Researcher: The binder covers a largely helical surface of the HTH hxlR-type domain-containing protein, where leucines and other nonpolar side chains lie among charged ones, beside a short loop.

The target sequence: MVVKVLAEEEPGEARFAELRRRIPGISQKMLSVTLQSLARDGLVARRVEPTVPPAVHYRLTELGLSLEGPLSALRVWAETHMPEIDRSNQLAEARQTCREEWEPPTEGR

The starting minibinder, 93 residues long: SRKRIRAMKFVFLLAANILERLLLRRVRSRRKRRRIRRRFRRTRRRARRYFRRRIRRASDDDDDDDDRDLLLAFLIFLNNPIVEYRRILREPD

Here is the predicted structure of the unmutated complex.
């Protein structure tokens, strides 16, 4: 019986209070409105656990989880190209620093 | 893994930048445009903080729970400024 109660935690589900802690600086009202907007789109589902006080949980729906594929493809692309992106940012940062302090005297990179 | 989380951070920031541009294309009020830009700056700052924390805690092991947590966070961070944008548009001048 104790094992079954503990096993009623659904994987991929998070309590509202935990989500608030993970996202610093967002008000309770704004997080709630944001989650309701996602629920209206069918991307998350809300569940109320009948505890005292009631605990509110959110989980990704099947539709919400279907976004893992497209997002993973973008993530893999970024992983592959991160060294090139980092080099580009470092070059741009070097130009900005030189401009603020003095103009570069030559092309000797 | 750190590489996976770092890549997700890049994708998020890129998506937020593109979304901000798209939403601002139809907003003419200088005051409303300034407020919308401020909301996107704030969401990028919050997201950067979240990703920094995740990178510090990351192990090299792949974890399906990490992917689902990242997806949920991604959706919340990206959708929050959309909600703020809609609210700002409804306000009187």
């Amino acid at each position: 019986m104790v094992v079954k109660v503990l096993a009623e935690e659904e994987p991929g589900e998070a309590r509202f209070a935990e989500l608030r802690r993970r996202i610093p600086g967002i008000s309770q009202k704004m997080l709630s409105v944001t989650l309701q907007s996602l629920a209206r789109d069918g991307l998350v589902a809300r569940r109320v656990e009948p505890t005292v006080p009631p605990a509110v949980h959110y989980r990704l729906t099947e539709l919400g989880l279907s976004l893992e594929g497209p997002l993973s493809a973008l993530r893999v692309w970024a992983e592959t190209h991160m060294p090139e992106i980092d080099r580009s940012n470092q070059l741009a940062e070097a130009r900005q620093t030189c401009r603020e302090e003095w103009e570069p005297p030559t092309e000797g990179r | 893994s750190r590489k996976r989380i770092r890549a997700m951070k890049f994708v998020f920031l890129l998506a937020a930048n593109i979304l901000e541009r798209l939403l601002l294309r139809r907003v003419r009020s200088r005051r409303k445009r300034r407020r919308i830009r401020r909301r996107f700056r704030r969401t990028r700052r919050r997201a950067r903080r979240y990703f920094r924390r995740r990178i510090r805690r990351a192990s090299d092991d792949d974890d399906d729970d990490d992917d689902r947590d990242l997806l949920l966070a991604f959706l919340i961070f990206l959708n929050n400024p959309i909600v703020e944008y809609r609210r700002i548009l409804r306000e009187p001048d």

How do they fit together?

Modeller: The binder's first helix lies along target residues Leu71 to Ile85, and its second reaches the target loop around Gly25. Its third covers a nonpolar patch that includes target Leu31, Leu35, Leu38 and Leu67. These structures are predictions, and every change in binding is computed from them rather than measured.

Researcher: Call the best design so far the parent. What does Asn79→Lys do in the binder's third helix?

Modeller: It gives a predicted gain. Asn79 hydrogen-bonds to target Ser37 and rests against target Leu38. Lysine keeps both interactions, reaches target Thr34 and forms a salt bridge with target Asp41. Its long chain probably suits a site with nonpolar surface near an acid. This mutant becomes the parent.

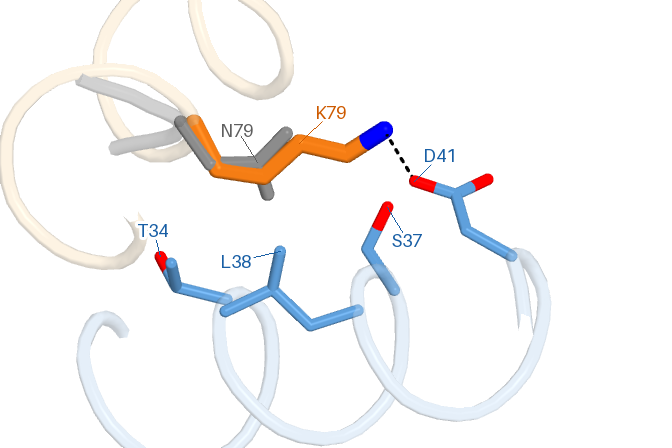
Asn79→Lys, with the old side chain in gray, the new one in orange, and target Thr34, Ser37, Leu38 and Asp41 in blue. Only one of the repeated predictions is pictured each time, with dashes for its possible hydrogen bonds; only those that persist from model to model count as bonds in the text.

Researcher: And Arg46→Ile, in the second helix?

Modeller: A predicted gain, so Ile46 is carried forward. Arginine touches target Gly25 and Ile26 and hydrogen-bonds to the glycine's backbone. Isoleucine touches only that glycine, while elsewhere binder Leu72 regains contact with target Leu19. The contacts don't readily explain the improvement.

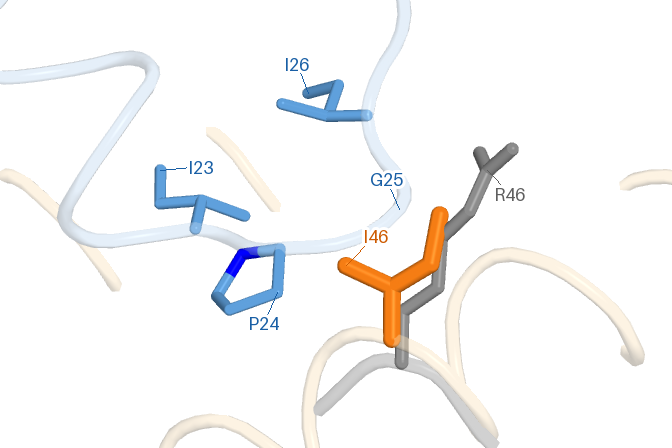
Arg46→Ile beside target Ile23, Pro24, Gly25 and Ile26.

Researcher: What about Lys3→Leu, Arg4→Lys and Asn80→Met together?

Modeller: The trio brings a predicted gain. Lys3 only grazes target Glu79, whereas leucine settles against target Glu79 and Met82. Lys4, like the arginine before it, sits near the positive charge of target Arg75. In the third helix, methionine extends the asparagine's contact with target Met30 to Ile26 and Thr34, and binder Tyr50 picks up target Ile23. Broader nonpolar contact may be the reason, though this mutant alone can't assign credit. All three substitutions join the parent.

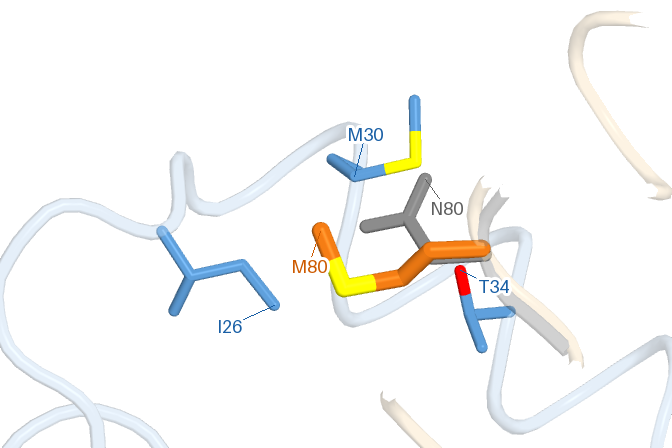
Asn80→Met with target Ile26, Met30 and Thr34.

Researcher: How does a mutant with Leu3→Lys, Lys79→Met and Met80→Ala compare?

Modeller: It shows a predicted loss, and the parent stands. Binder positions 3 and 6 both lose target Met82. Met79 preserves the lysine's packing but cannot form its salt bridge with target Asp41, and Ala80 falls short of target Ile26. Any of these could contribute.

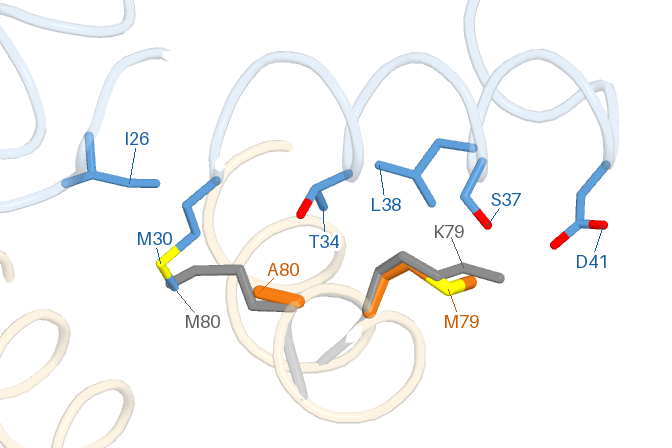
Lys79→Met and Met80→Ala among target Ile26, Met30, Thr34, Ser37, Leu38 and Asp41.

Researcher: Suppose the substitutions are Val11→Trp, Asp69→Trp and Lys79→Tyr.

Modeller: The result is a predicted loss, so none is kept. Val11 touches target Leu74; tryptophan adds a hydrogen bond to that residue's backbone and reaches target Trp77 and Ala78. Trp69 trades a salt bridge with target Arg22 for contact with target Ala14, Glu18, Leu19 and Arg22. Tyr79 meets target Asp41 through a hydrogen bond instead of a salt bridge. Meanwhile, binder Ala7, Met8 and Arg68 lose target Glu79, Leu71 and Leu65, respectively. The bulky rings may win local contacts at the expense of the wider fit.

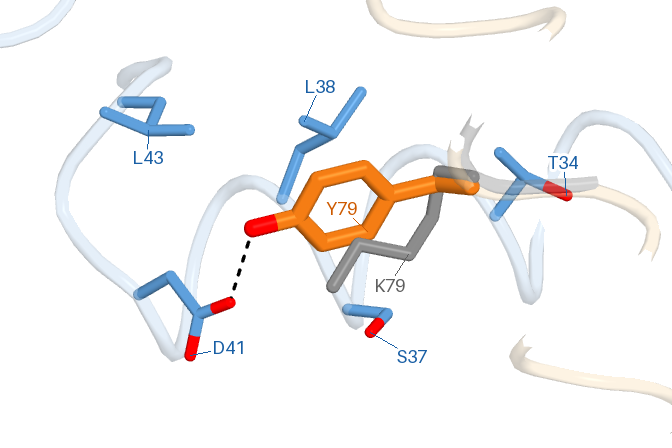
Lys79→Tyr with target Thr34, Ser37, Leu38, Asp41 and Leu43.

Researcher: What happens with Arg49→Glu, in the second helix?

Modeller: Predicted binding is essentially unchanged, and Arg49 stays. Either side chain leans on target Pro24. Proline has no charge to pair with, which may be why reversing the binder's charge matters so little here.

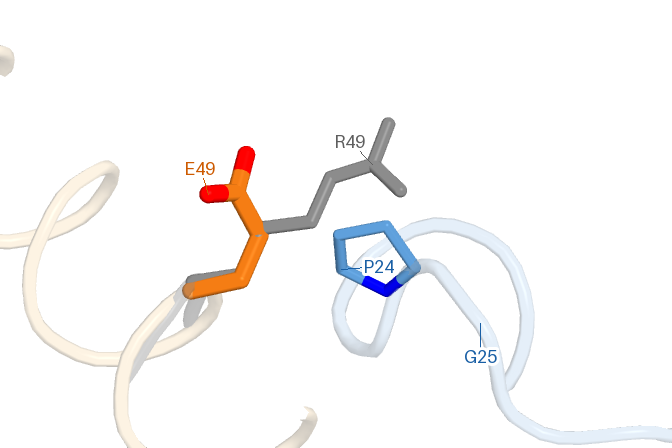
Arg49→Glu next to target Pro24 and Gly25.

Researcher: And Leu71→Arg, in the binder's third helix?

Modeller: That is a large predicted loss, so the leucine remains. It nestles against target Leu60, Leu67 and Glu68. Arginine forms a salt bridge with that glutamate but gives up both target leucines, and binder Arg68 loses target Leu65 while gaining target Gly12. A new charge pair apparently cannot pay for the lost hydrophobic packing.

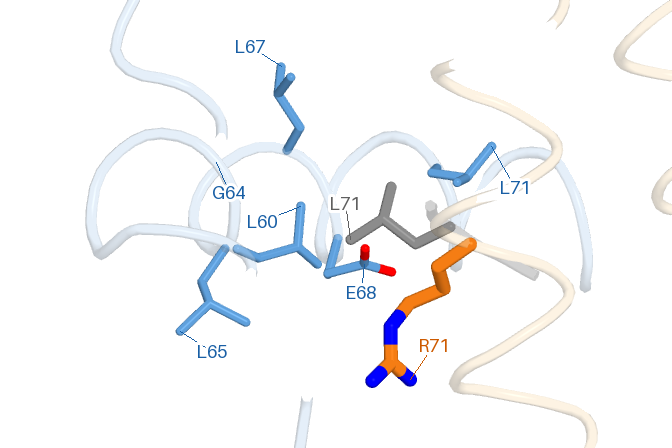
Binder Leu71→Arg among target Leu60, Gly64, Leu65, Leu67, Glu68 and Leu71.

Researcher: How does Ala7→Trp fare in the first helix?

Modeller: It suffers a large predicted loss and is set aside. Alanine fits against target Arg75, Ala78 and Glu79. Tryptophan leaves the arginine and reaches target Met82, while binder Leu3 and Arg6 both lose that methionine and Leu3 also loses target Glu79. The ring probably needs more room than these closely set helices allow.

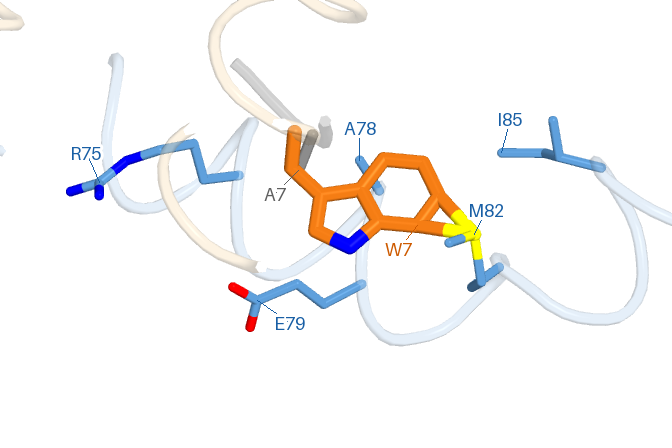
Ala7→Trp facing target Arg75, Ala78, Glu79, Met82 and Ile85.

Researcher: What comes of combining Lys4→Arg, Arg6→Lys and Glu84→Asn?

Modeller: The prediction is about level with the parent, which is retained. Position 4 still lies against target Arg75. Lys6 keeps the arginine's salt bridge with target Asp86 but loses target Met82, and Asn84 drops the glutamate's contact with target Met30. Elsewhere, binder Val83 gains target Thr34 and binder Leu71 loses target Leu67. These shifts may be minor, or may cancel.

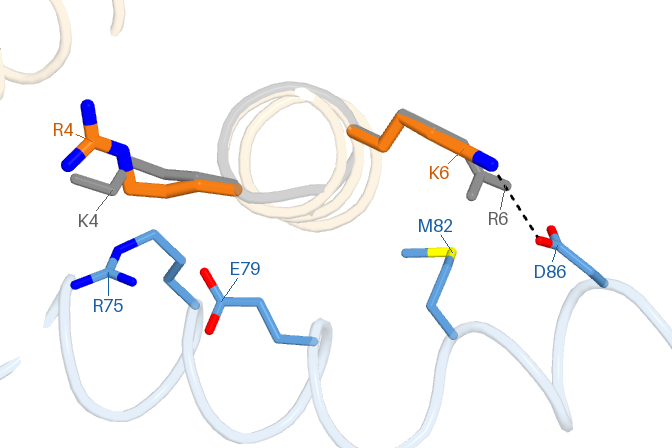
Lys4→Arg and Arg6→Lys near target Arg75, Glu79, Met82 and Asp86.

Researcher: What about Arg42→Glu, in the second helix?

Modeller: No appreciable change is predicted, and it isn't adopted. Neither side chain makes lasting contact with the target, so the interface probably has little reason to prefer one.

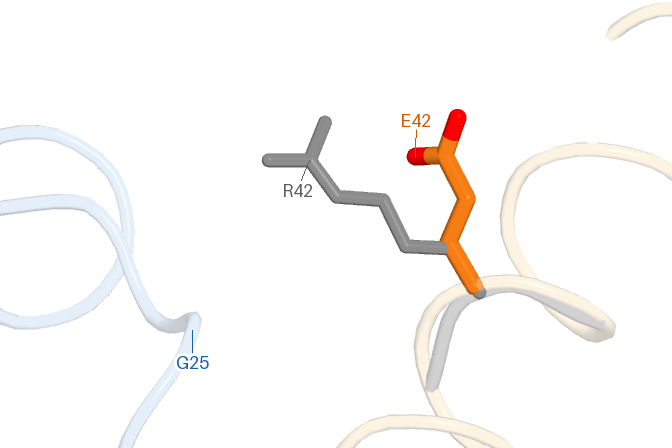
Arg42→Glu shown with target Gly25.

Researcher: And Lys79→Tyr on its own?

Modeller: It roughly ties with the parent in predicted binding, so lysine stays. Tyrosine keeps target Ser37 and Leu38, exchanges target Thr34 for Leu43, and replaces the salt bridge to target Asp41 with a hydrogen bond. Binder Arg86 also gains a hydrogen bond to target Ser37. Either way of engaging the aspartate seems acceptable, which suggests that the earlier loss with Tyr79 involves one or both accompanying tryptophans.

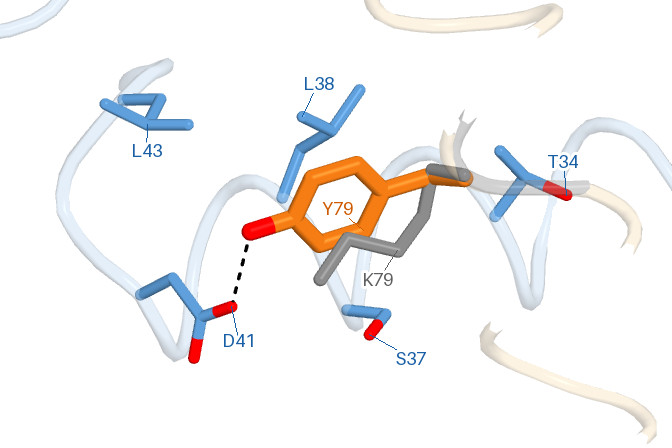
Lys79→Tyr beside target Thr34, Ser37, Leu38, Asp41 and Leu43.

Researcher: What does Phe74→His do in the third helix?

Modeller: Predicted binding holds steady, and the parent keeps phenylalanine. Both rings rest on target Leu71, so a more polar ring seems able to do the same job. Nearby, binder Leu71 gains contact with that target leucine, and binder Leu72 loses target Leu60.

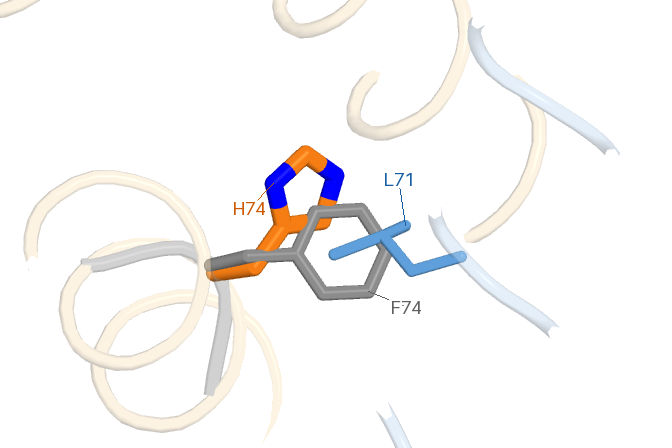
Phe74→His against target Leu71.

Researcher: How about Leu3→Lys alone?

Modeller: It is neutral in the predictions, and Leu3 remains. Leucine's packing against target Glu79 and Met82 dwindles to a glancing touch on the glutamate, so that packing looks dispensable. By inference, the earlier gain with Leu3 owes more to Met80 or Lys4, and the earlier loss with Lys3 owes more to Met79 or Ala80.

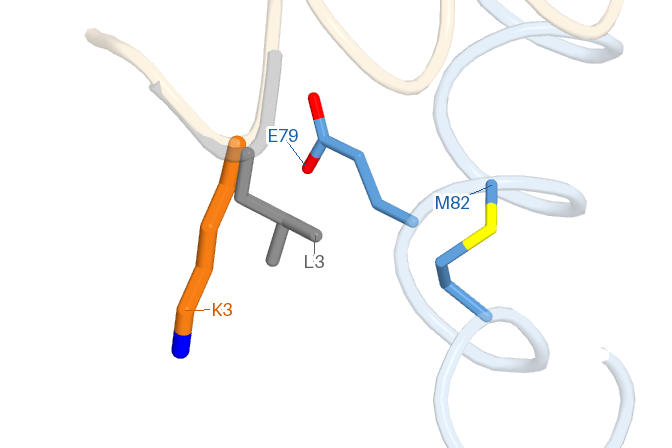
Leu3→Lys near target Glu79 and Met82.

Researcher: And Glu84→Gln, in the third helix?

Modeller: There is neither a predicted gain nor a loss, so the parent stands. Glutamate touches target Met30, whereas glutamine finds no stable partner. As the Asn84 mutant also suggests, that contact seems to add little.

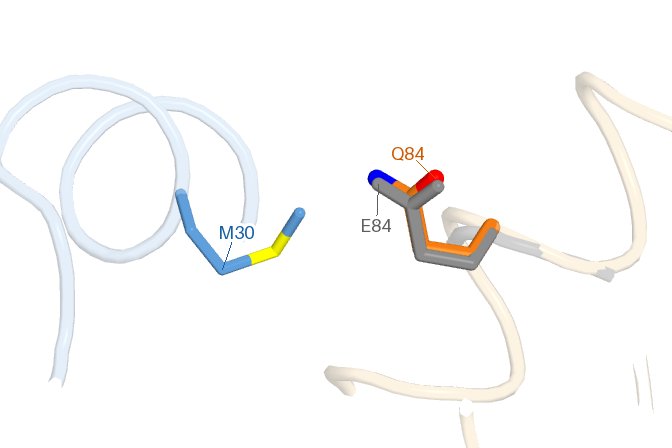
Glu84→Gln shown with target Met30.

Researcher: What follows from Leu71→Gln, Leu75→Ala and Met80→Ile, all in that same binder helix?

Modeller: A large predicted loss, and none is carried forward. Gln71 keeps target Leu60 and Glu68, adds target Leu71 and hydrogen-bonds to the backbone of target Gly64, but loses target Leu67. Ala75 keeps target Leu38 yet also loses Leu67, and Ile80 no longer reaches target Ile26. Uncovering these nonpolar residues is a plausible cause, though the substitutions can't be separated.

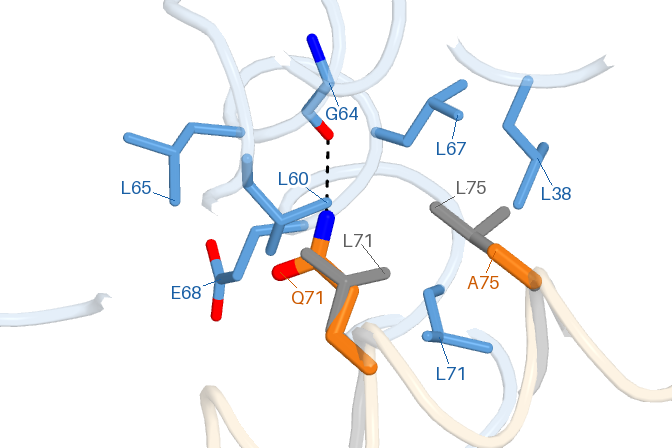
Binder Leu71→Gln and Leu75→Ala with target Leu38, Leu60, Gly64, Leu67, Glu68 and Leu71.

Researcher: What is the outcome for Ala7→Val?

Modeller: Valine gives a predicted loss, so alanine stays. It retains the alanine's contacts with target Arg75 and Glu79 but loses Ala78. Binder Leu3 also parts from target Met82, and binder Lys4 from target Arg75. The loss is smaller than with tryptophan, consistent with a tight site where added bulk disturbs the neighbors.

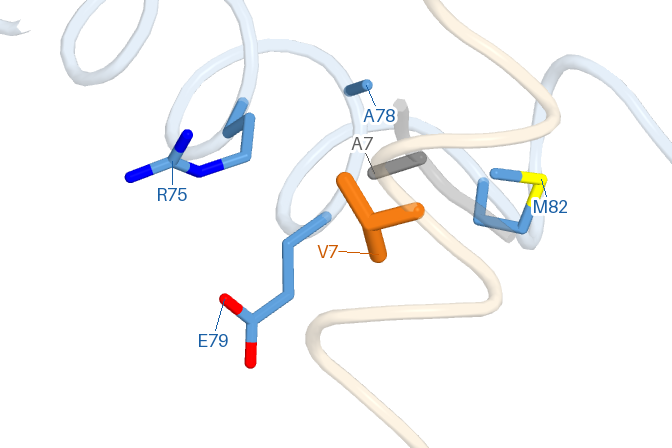
Ala7→Val facing target Arg75, Ala78, Glu79 and Met82.

Researcher: And Asp69→Leu, in the third helix?

Modeller: Predicted binding hardly moves, and Asp69 is retained. Its salt bridge with target Arg22 disappears, and leucine merely brushes target Ala14 and Arg22. The bridge therefore seems optional, and its removal alone is unlikely to explain the loss in the mutant containing Trp69.

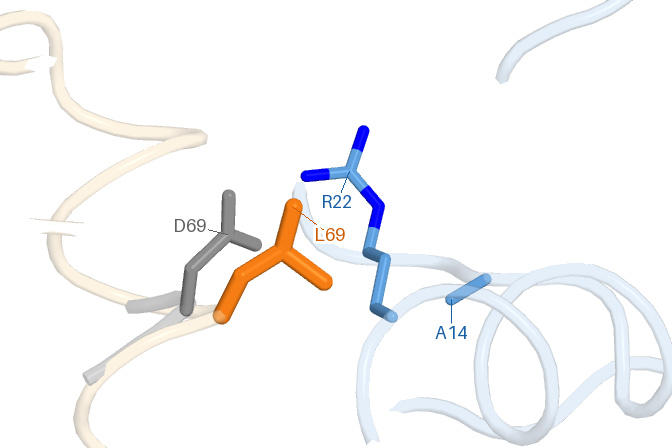
Asp69→Leu beside target Ala14 and Arg22.

Researcher: How does Ile76→Ser, in the same helix, compare?

Modeller: The predicted loss is large, and isoleucine stays. It sits among target Ile23, Leu31 and Leu35, whereas serine only skims target Thr34, Leu35 and Leu38. A small polar side chain probably leaves this hydrophobic hollow unfilled.

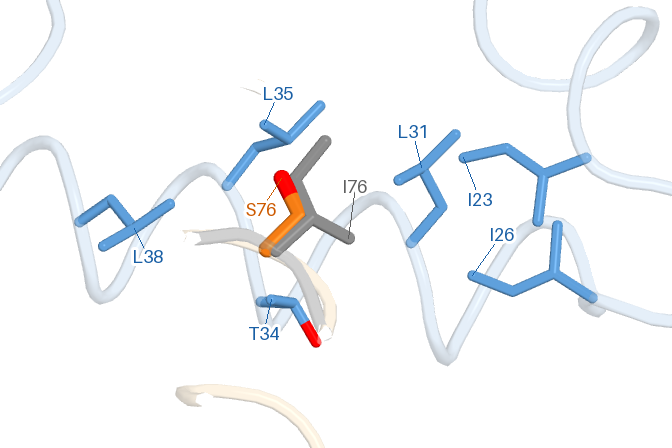
Ile76→Ser among target Ile23, Ile26, Leu31, Thr34, Leu35 and Leu38.

Researcher: Which design is best overall?

Modeller: The parent carrying Lys3→Leu, Arg4→Lys, Arg46→Ile, Asn79→Lys and Asn80→Met. It shows a large predicted gain over the start, and its interface is modelled with confidence.

Its sequence: SRLKIRAMKFVFLLAANILERLLLRRVRSRRKRRRIRRRFRRTRRIARRYFRRRIRRASDDDDDDDDRDLLLAFLIFLKMPIVEYRRILREPD

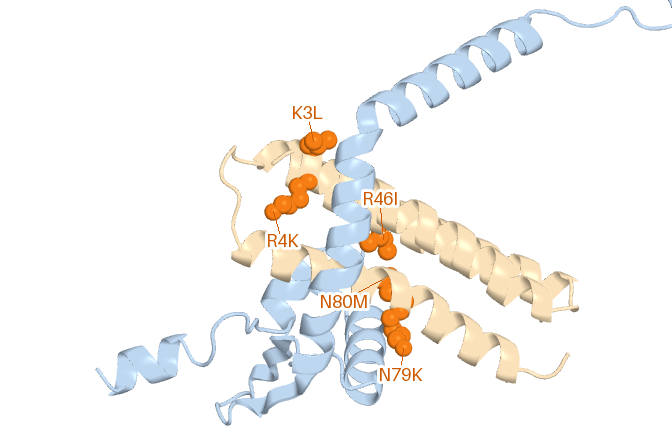
The whole final complex, with the target in pale blue, the binder in pale orange and the side chains that differ from the start as orange spheres.

Researcher: So what does this target want from a binder?

Modeller: The predictions favor a hydrophobic face on the third helix. Binder Leu71, against target Leu60 and Leu67, and binder Ile76, among target Ile23, Leu31 and Leu35, have the clearest support. Binder Leu75 and Met80 appear to extend that face, though their evidence comes only from combined substitutions. Position 79 does best with a long side chain that both packs and engages target Asp41, as lysine and tyrosine do. Position 7 favors a small alanine, and position 46 favors isoleucine over arginine, for unclear reasons.

Binder positions 3, 42, 49, 69, 74 and 84 each tolerate the single substitution tried. The predictions argue against bulk at position 7, against charged or polar replacements at 71 and 76, and against giving up nonpolar packing to obtain a salt bridge or hydrogen bond.